The site on the bacterial ribosome assembly RNA-binding protein YhbY posed a problem of mixed chemistry. A glycine-rich loop offered mostly backbone atoms, while the neighbouring helices set acidic and neutral polar side chains among small hydrophobic patches. A binder had to fit both surfaces and compensate for the water it displaced from their polar groups.

The target sequence was: MLKGSQRKFLRGLAHDLKPLVQVGKGGVSATVLDTVDRALEAHELIKVQIMAERDERPEMVAQIESGARCECAGTIGKMAILFRQKSDPEKRKISLPS

The starting binder was a 123-residue nanobody: QVQLVESGGGLVQAGGSLRLSCAASESISSFNAMGWFRQAPGPEREFVATIMIRRDSTYYRNSVKGRFTISRDNAKNTVYLQMNNMKPEDTAVYYCAALTRDGGLRSSNFDYWGQGTQVTVSS

In silico complex, binder last:
Amino acid sequence: MLKGSQRKFLRGLAHDLKPLVQVGKGGVSATVLDTVDRALEAHELIKVQIMAERDERPEMVAQIESGARCECAGTIGKMAILFRQKSDPEKRKISLPS
Amino acid sequence: QVQLVESGGGLVQAGGSLRLSCAASESISSFNAMGWFRQAPGPEREFVATIMIRRDSTYYRNSVKGRFTISRDNAKNTVYLQMNNMKPEDTAVYYCAALTRDGGLRSSNFDYWGQGTQVTVSS
Repeated sequence: MLKGSQRKFLRGLAHDLKPLVQVGKGGVSATVLDTVDRALEAHELIKVQIMAERDERPEMVAQIESGARCECAGTIGKMAILFRQKSDPEKRKISLPS
Repeated sequence: QVQLVESGGGLVQAGGSLRLSCAASESISSFNAMGWFRQAPGPEREFVATIMIRRDSTYYRNSVKGRFTISRDNAKNTVYLQMNNMKPEDTAVYYCAALTRDGGLRSSNFDYWGQGTQVTVSS
């Protein structure tokens, strides 16, 4: 869905963001997804801190992408940059490059 | 106590299809998730597919994405695994599992398990 240029754009926008959500040792629960969902609805672009071992993080990111219907623009260490555009174009805060 | 009963396992030729069913002894509408895991020769049960019931969201192991589909029928308290374009590598005992408490989709958090059903894919 996101093109490579769009992912790079989003990573740039996210550079100075602080993480809004932490995913703990318990993993990606319905409660975590509710929190991610609310954060994406408010901000469209967020950082999430995944408090898991390096080899576990890709699966957790995939679980979040599926559960919160969002896309990861990239990861840096424990941080995942997540994006979900609002369906109403009039309410969108972020314009993706073509 | 939740009981899970799998059915639909068997022998299928490569490229073929099977549909597994997992009937729960009580309503699944209040469960957090249900899923399918499998165990081939080796020590570890591997994740195949899950569905978060309330959120109606699905997650698949990469090697089965596009070939397998998890679905549910709340009226029948049943989840299904439709397995298409099957490969010899899919040969395993398939287990249905339920996550009835709050928790992540880790296999260790699934609190109820079926007995398993053998699926064998011949070349």

All structures were predicted, and all binding outcomes were computed from them rather than measured. Residues were numbered sequentially along each chain, not by an antibody convention. In each round, a script made one substitution in the parent sequence, meaning the best design up to that point.

Round 1 made the substitution Gly104→Leu in CDR3, the binder's third complementarity-determining region. The glycine had formed a backbone-to-backbone hydrogen bond with target Gly26. In the prediction, leucine rendered the binder far less sticky toward the target, and the parent sequence was kept. The variant could not be placed reliably on YhbY, possibly because a bulky side chain crowded the approach between the two backbones.

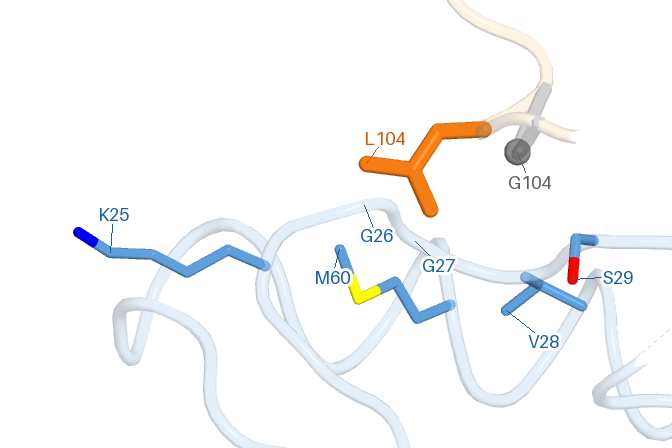
Gly104→Leu is laid onto the parent's pose, with the old residue in gray, the new side chain in orange, and target Lys25 to Ser29 and Met60 in blue. Dashes in these pictures mark polar contacts in a single prediction; the discussion ignores those that don't recur across predictions.

Round 2 introduced Arg55→Ser in CDR2. The arginine had rested against target Leu33, formed a salt bridge with target Asp34 and donated a hydrogen bond to the backbone of target Gly67. The substitution greatly worsened predicted binding and was discarded. No dependable model of the complex emerged. Serine, short and uncharged, presumably could not span these partners.

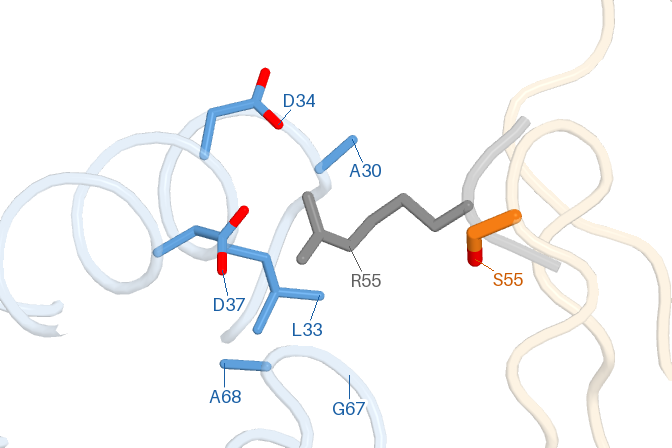
Arg55→Ser is laid onto the parent's pose near target Leu33, Asp34, Asp37 and Gly67.

Round 3 tested Gly104→Asn, placing a polar amide on the binder residue whose backbone had paired with target Gly26. For this variant, the computed strength of binding shrank sharply, and glycine stayed. The bound arrangement was uncertain. Because polar asparagine fared like nonpolar leucine, size seemed a likelier cause than polarity.

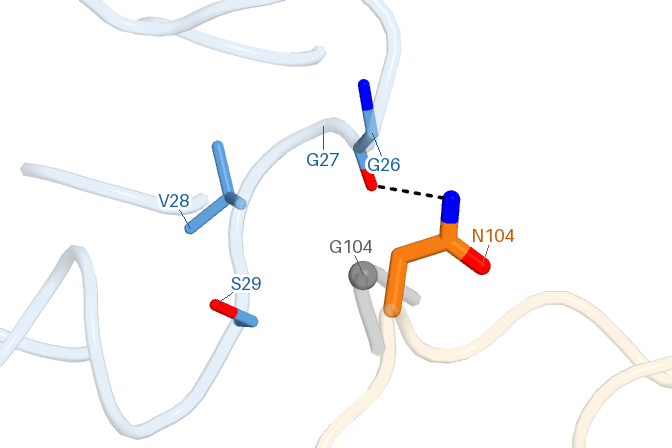
Gly104→Asn is shown with target Gly26, Gly27, Val28 and Ser29.

Round 4 made Asn32→Val in CDR1, where the asparagine had only grazed target Ala30. The finding was that predicted binding held roughly steady, so the parent sequence remained. Valine had no consistent contact with the target. Elsewhere, binder Phe47 settled against target Glu59, and binder Arg106 against target Gly26 and Gly27, without evident benefit. Position 32 was probably too peripheral to matter much.

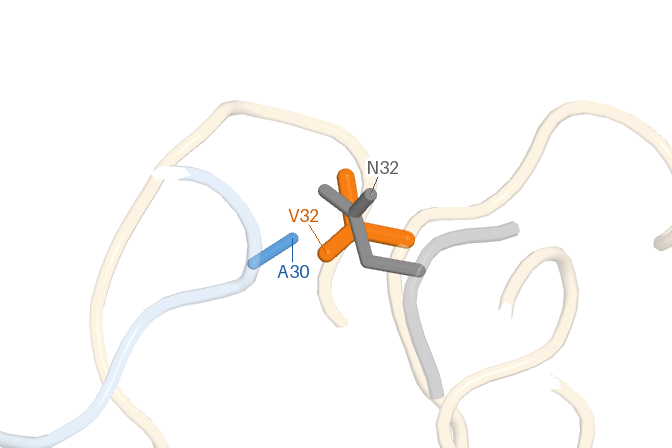
Asn32→Val is shown with target Ala30.

Round 5 examined Tyr59→Arg in CDR2. The tyrosine had lain against target Glu59, Ala62 and Gln63. In the variant, modelled recognition of the target was about equal to that of the parent sequence, which was retained. Arginine formed a salt bridge with target Glu59 and touched target Ala62 and Ser66. Binder Arg55 and Ser57 also gained contacts, while binder Met52 left target Ser29. The cost of desolvating and ordering a flexible charged side chain may have cancelled the value of the new ion pair.

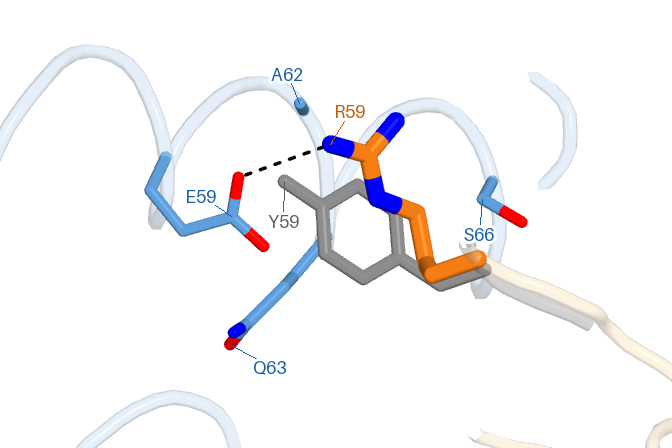
Tyr59→Arg is shown with target Glu59, Ala62, Gln63 and Ser66.

Round 6 introduced Asp102→Trp in CDR3, replacing a residue that had hydrogen-bonded to target Thr31. The substitution was predicted to make the binder adhere much less well, and it was dropped. No trustworthy bound structure was obtained. Loss of the carboxylate acceptor and the bulk of the indole ring were both plausible causes, and this variant could not separate them.

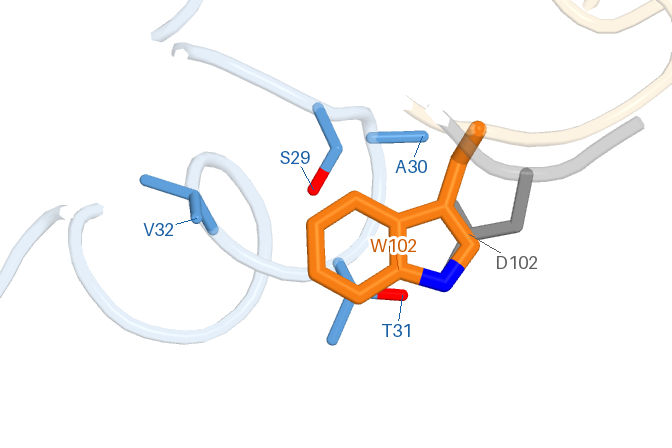
Asp102→Trp is laid onto the parent's pose beside target Ser29, Ala30, Thr31 and Val32.

Round 7 made Gly104→Ser at the binder's backbone contact with target Gly26. This substitution left predicted binding essentially alone and was not carried forward. Serine hydrogen-bonded to the backbone of target Gly26 and lay against target Gly27. Binder Arg55 and Asp56 gained backbone hydrogen bonds to target Arg69, binder Tyr59 traded some packing for a hydrogen bond, and binder Arg106 lost its salt bridge with target Glu56. The position apparently had room for a very small side chain.

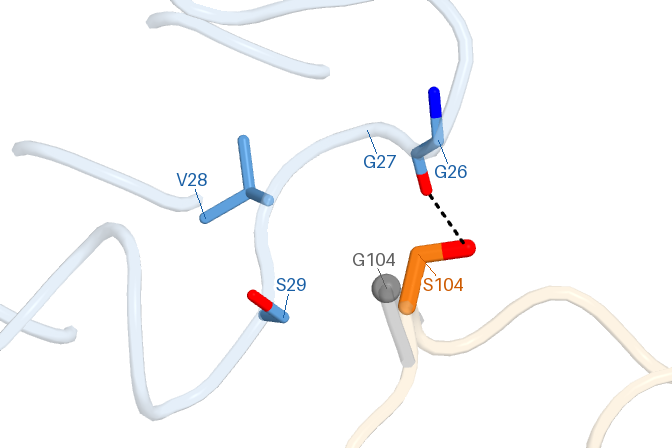
Gly104→Ser is shown beside target residues Gly26 to Ser29.

Round 8 tested Gly104→Ile, again altering the binder's hydrogen-bonding partner for target Gly26. The expected strength of binding fell steeply, and the parent sequence stood. The variant found no well-defined position on the target. Isoleucine branches directly beside the backbone, which probably made it hard to accommodate where the two chains ran close together.

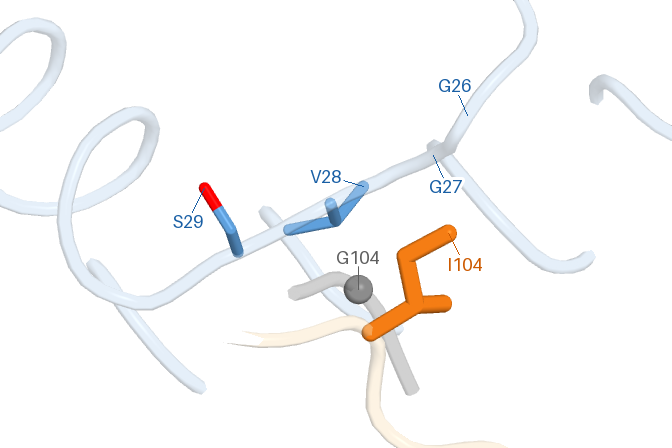
Gly104→Ile is shown with the target loop from Gly26 to Ser29.

Round 9 introduced Arg55→Trp at the binder residue that had linked target Leu33, Asp34 and Gly67. The result was that computed binding deteriorated severely, and arginine was kept. The complex was too uncertain for contacts to be assigned. Tryptophan offered ample nonpolar surface but no positive charge, suggesting that bulk could not stand in for arginine's polar interactions.

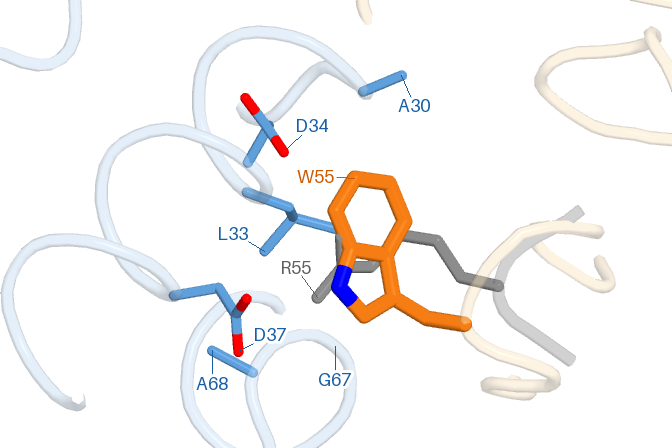
Arg55→Trp is shown with target Ala30, Leu33, Asp34, Asp37 and Gly67.

Round 10 made Thr58→Ser in CDR2, where the threonine backbone had hydrogen-bonded to target Ser66. Predicted recognition of the target roughly matched that of the parent sequence, which stayed in place. Serine preserved the same bond. Since the contact ran through the binder's main chain, the missing methyl group probably had little to contribute.

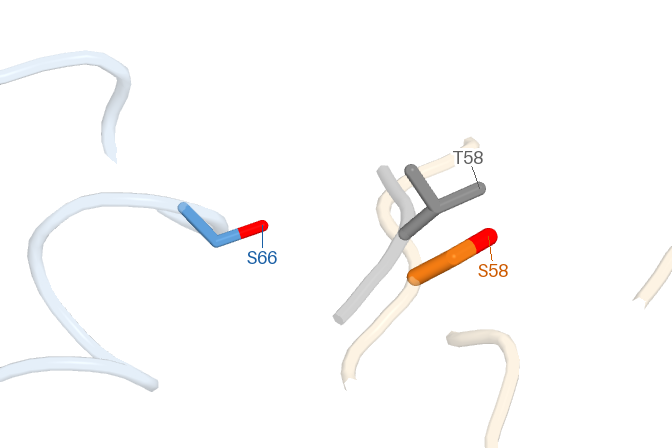
Thr58→Ser is shown with target Ser66.

Round 11 examined Arg55→Ile. The arginine had combined packing against target Leu33 with polar bonds to target Asp34 and Gly67. In the model, isoleucine rendered the binder far less sticky toward the target, and it was set aside. No reliable binding geometry was found. An aliphatic side chain might have suited the target's leucine, but it could supply neither polar interaction, a likely reason for the loss.

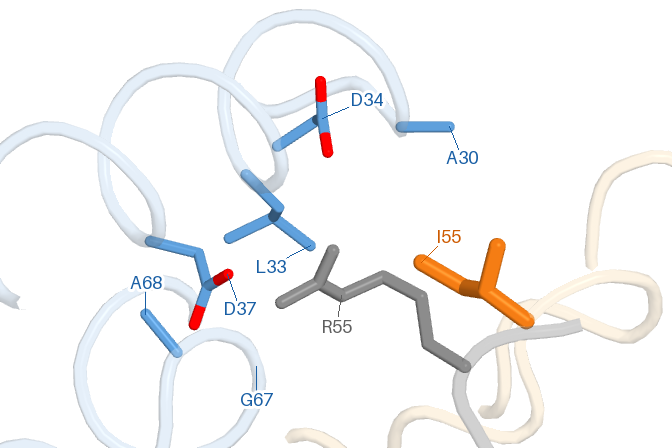
Arg55→Ile is shown near target Leu33, Asp34, Asp37, Gly67 and Ala68.

Round 12 tested Leu105→Phe in CDR3. The leucine had paired its backbone with that of target Val28 and leaned on target Gln63. The substitution had little effect on predicted binding and was not adopted. Phenylalanine kept the backbone pairing, packed against target Val28, Ser29 and Leu33, and made a backbone hydrogen bond to target Gln63. However, binder Met52 shifted from target Ser29 and Leu33 to Gly67, and binder Gly104 lost its bond to target Gly26. The larger ring seemed mainly to redistribute contacts.

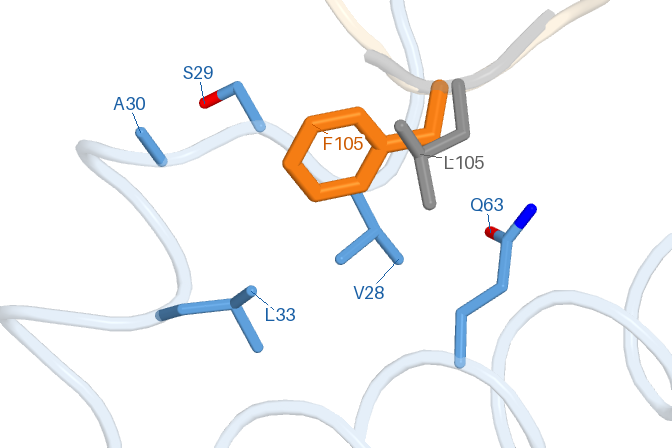
Leu105→Phe is shown with target Val28, Ser29, Ala30, Leu33 and Gln63.

Round 13 introduced Tyr59→His, replacing the binder ring that had covered target Glu59, Ala62 and Gln63. For this variant, the predicted strength of binding grew, and it became the parent sequence. Histidine hydrogen-bonded to target Glu59 and Ser66 while packing against target Ala62, Gln63 and Ser66. Binder Arg106 gained contact with target Gly26 and Gly27, although binder Thr58 and Asp102 lost their hydrogen bonds to target Ser66 and Thr31, respectively. The compact imidazole probably placed its polar atoms against this helix more suitably than the longer tyrosine or arginine had.

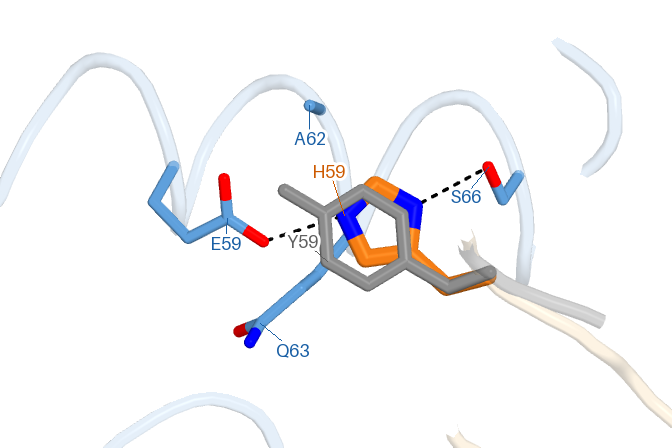
Tyr59→His is shown with target Glu59, Ala62, Gln63 and Ser66.

Round 14 made Arg55→Lys in the His59 parent. There, the arginine had touched target Ala30 and Leu33, formed salt bridges with target Asp34 and Asp37, and bonded to the backbone of target Gly67. The upshot was a large deterioration in predicted binding, so arginine remained. The variant could not be positioned with confidence. Positive charge alone appeared insufficient, perhaps because lysine's single amino group could not reproduce the spread of hydrogen bonds from a guanidinium group.

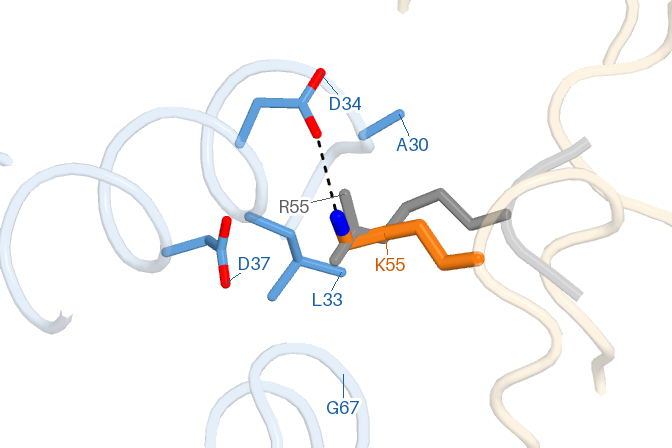
Arg55→Lys is shown with target Ala30, Leu33, Asp34, Asp37 and Gly67.

Round 15 tested Gly103→Thr in CDR3, where the glycine had made only glancing contact with target Ser29. Modelled recognition of the target improved over the parent sequence, and Thr103 was carried forward with His59. Threonine merely brushed target Gly26, Val28 and Ser29. Binder Asp102 gained hydrogen bonds to target Thr31 and the backbones of Ala30 and Thr31. Meanwhile, binder Leu105 lost its contacts with target Val28 and Gln63, and binder Arg106 its bond to target Lys25. Replacing a flexible glycine may have steadied the loop in a shape that favoured the Asp102 interactions.

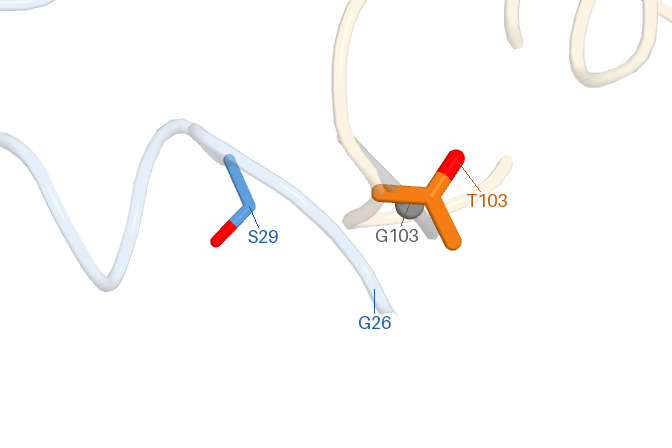
Gly103→Thr is shown with target Gly26 and Ser29.

Round 16 applied Arg55→Lys to the parent carrying His59 and Thr103, in which arginine still engaged target Ala30, Leu33, Asp34, Asp37 and Gly67. Lysine was predicted to leave the binder much less adherent, and it was rejected. This time the contacts could be read. Lysine retained the packing against target Ala30 and Leu33 and the salt bridge to Asp34, but lacked the bonds to Asp37 and Gly67. This supported the inference that arginine's value lay in reaching several polar partners at once.

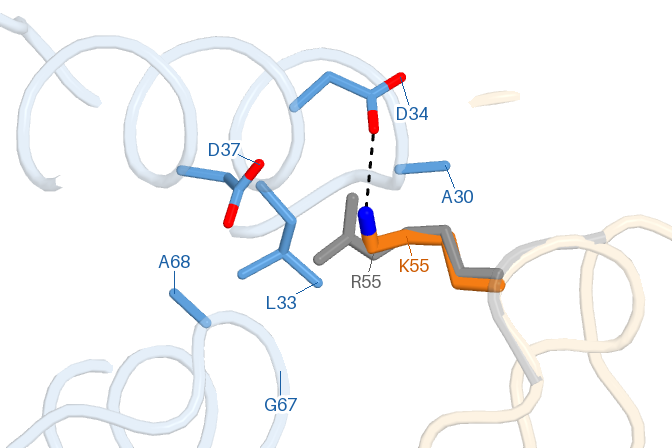
Arg55→Lys is shown near target Leu33, Asp34, Asp37, Gly67 and Ala68.

Round 17 introduced Thr103→Tyr at the binder residue that had skimmed target Gly26, Val28 and Ser29. The substitution worsened computed binding, and threonine was kept. Tyrosine touched the same residues just as lightly. Binder Arg106 regained its bond to the backbone of target Lys25, while binder Arg54 lost a salt bridge with target Asp34. The large ring found no added packing and may have constrained the loop less usefully than threonine.

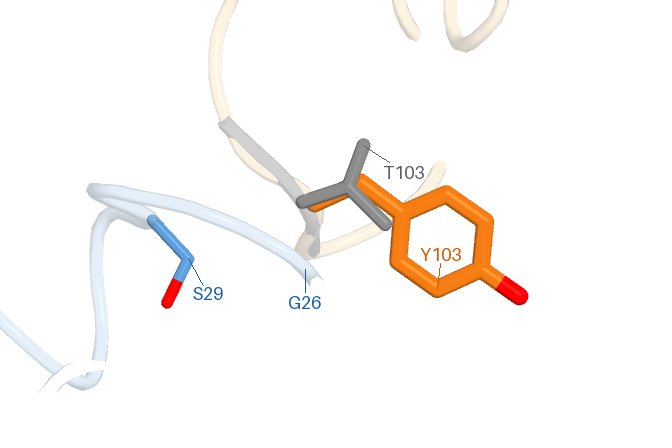
Thr103→Tyr is shown with target Gly26 and Ser29.

Round 18 made Thr103→Val, exchanging a hydroxyl for a methyl group on the binder residue in light contact with target Gly26, Val28 and Ser29. The predicted strength of binding rose, and Val103 entered the parent sequence. The contacts were unchanged and did not explain the gain. Valine and threonine both branch at the β-carbon, unlike glycine and tyrosine, so both may have restrained the loop, with valine avoiding the cost of a poorly satisfied hydroxyl.

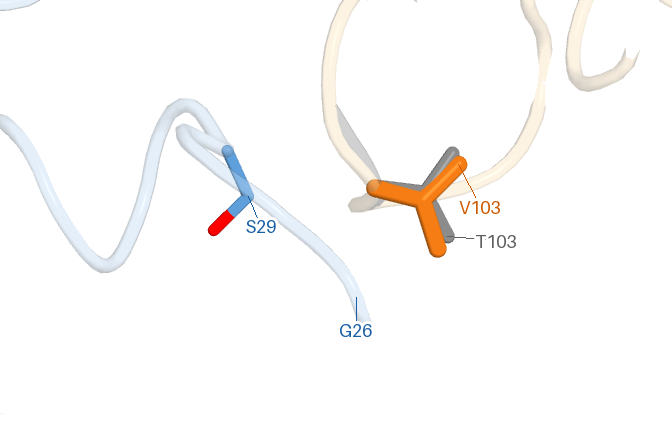
Thr103→Val is shown with target Gly26 and Ser29.

Round 19 tested Gly104→Leu in the parent carrying His59 and Val103, where the glycine backbone still paired with target Gly26. Predicted binding deteriorated greatly, and the parent sequence was retained. Leucine kept the backbone bond and lay against target Gly27. Binder Asp56 and Ser57 gained contacts with target Arg69 and Gly67, respectively, while binder Met52 lost touch with target Ser29. These changes did not account for so large a loss, although strain from fitting a larger side chain would agree with the other substitutions at this position.

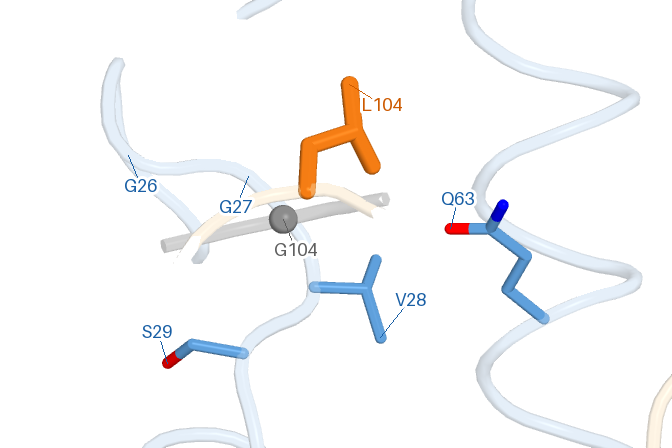
Gly104→Leu is shown with target Gly26 to Ser29 and Gln63.

The best design overall came from round 18 and differed from the start by Tyr59→His and Gly103→Val. It was predicted to bind far better than the starting nanobody, and its interface was modelled with confidence.

Its sequence was: QVQLVESGGGLVQAGGSLRLSCAASESISSFNAMGWFRQAPGPEREFVATIMIRRDSTHYRNSVKGRFTISRDNAKNTVYLQMNNMKPEDTAVYYCAALTRDVGLRSSNFDYWGQGTQVTVSS

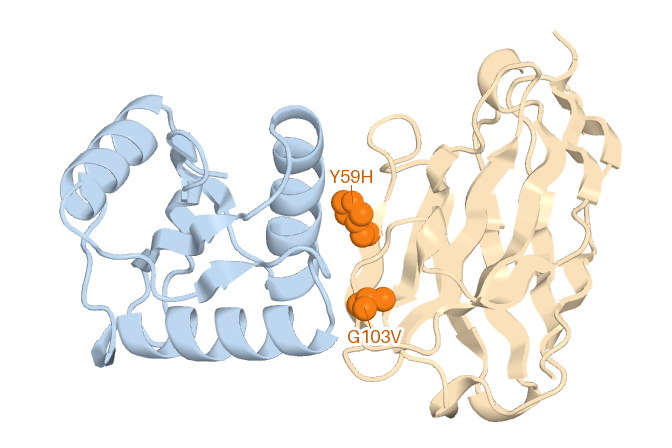
The whole final complex is shown with the target in pale blue, the binder in pale orange, and the side chains of binder His59 and Val103 as orange spheres.

Taken together, the predictions favoured a binder that met the target's helices with well-placed polar groups from CDR2. Binder position 55 called for arginine, which reached target Asp34, Asp37 and the Gly67 backbone while lying across Ala30 and Leu33. At binder position 59, histidine was preferred to tyrosine or arginine, combining packing with hydrogen bonds to target Glu59 and Ser66. Binder Met52 supplied nonpolar contact with target Ser29, Ala30 and Leu33, and binder Arg54 paired with target Asp34, although neither was varied.

In CDR3, the predictions favoured aspartate at position 102 to bond with target Ala30 and Thr31, a small β-branched residue at 103, preferably valine, and glycine or at most serine at 104 against target Gly26. Binder position 105 accepted leucine or phenylalanine. Binder Arg106, also never varied, engaged target Glu56 and the Lys25 backbone in the best design. The substitutions to avoid on this computed evidence were replacement of binder Arg55, even by lysine, side chains larger than serine at 104, and bulky aromatic rings at 102 or 103.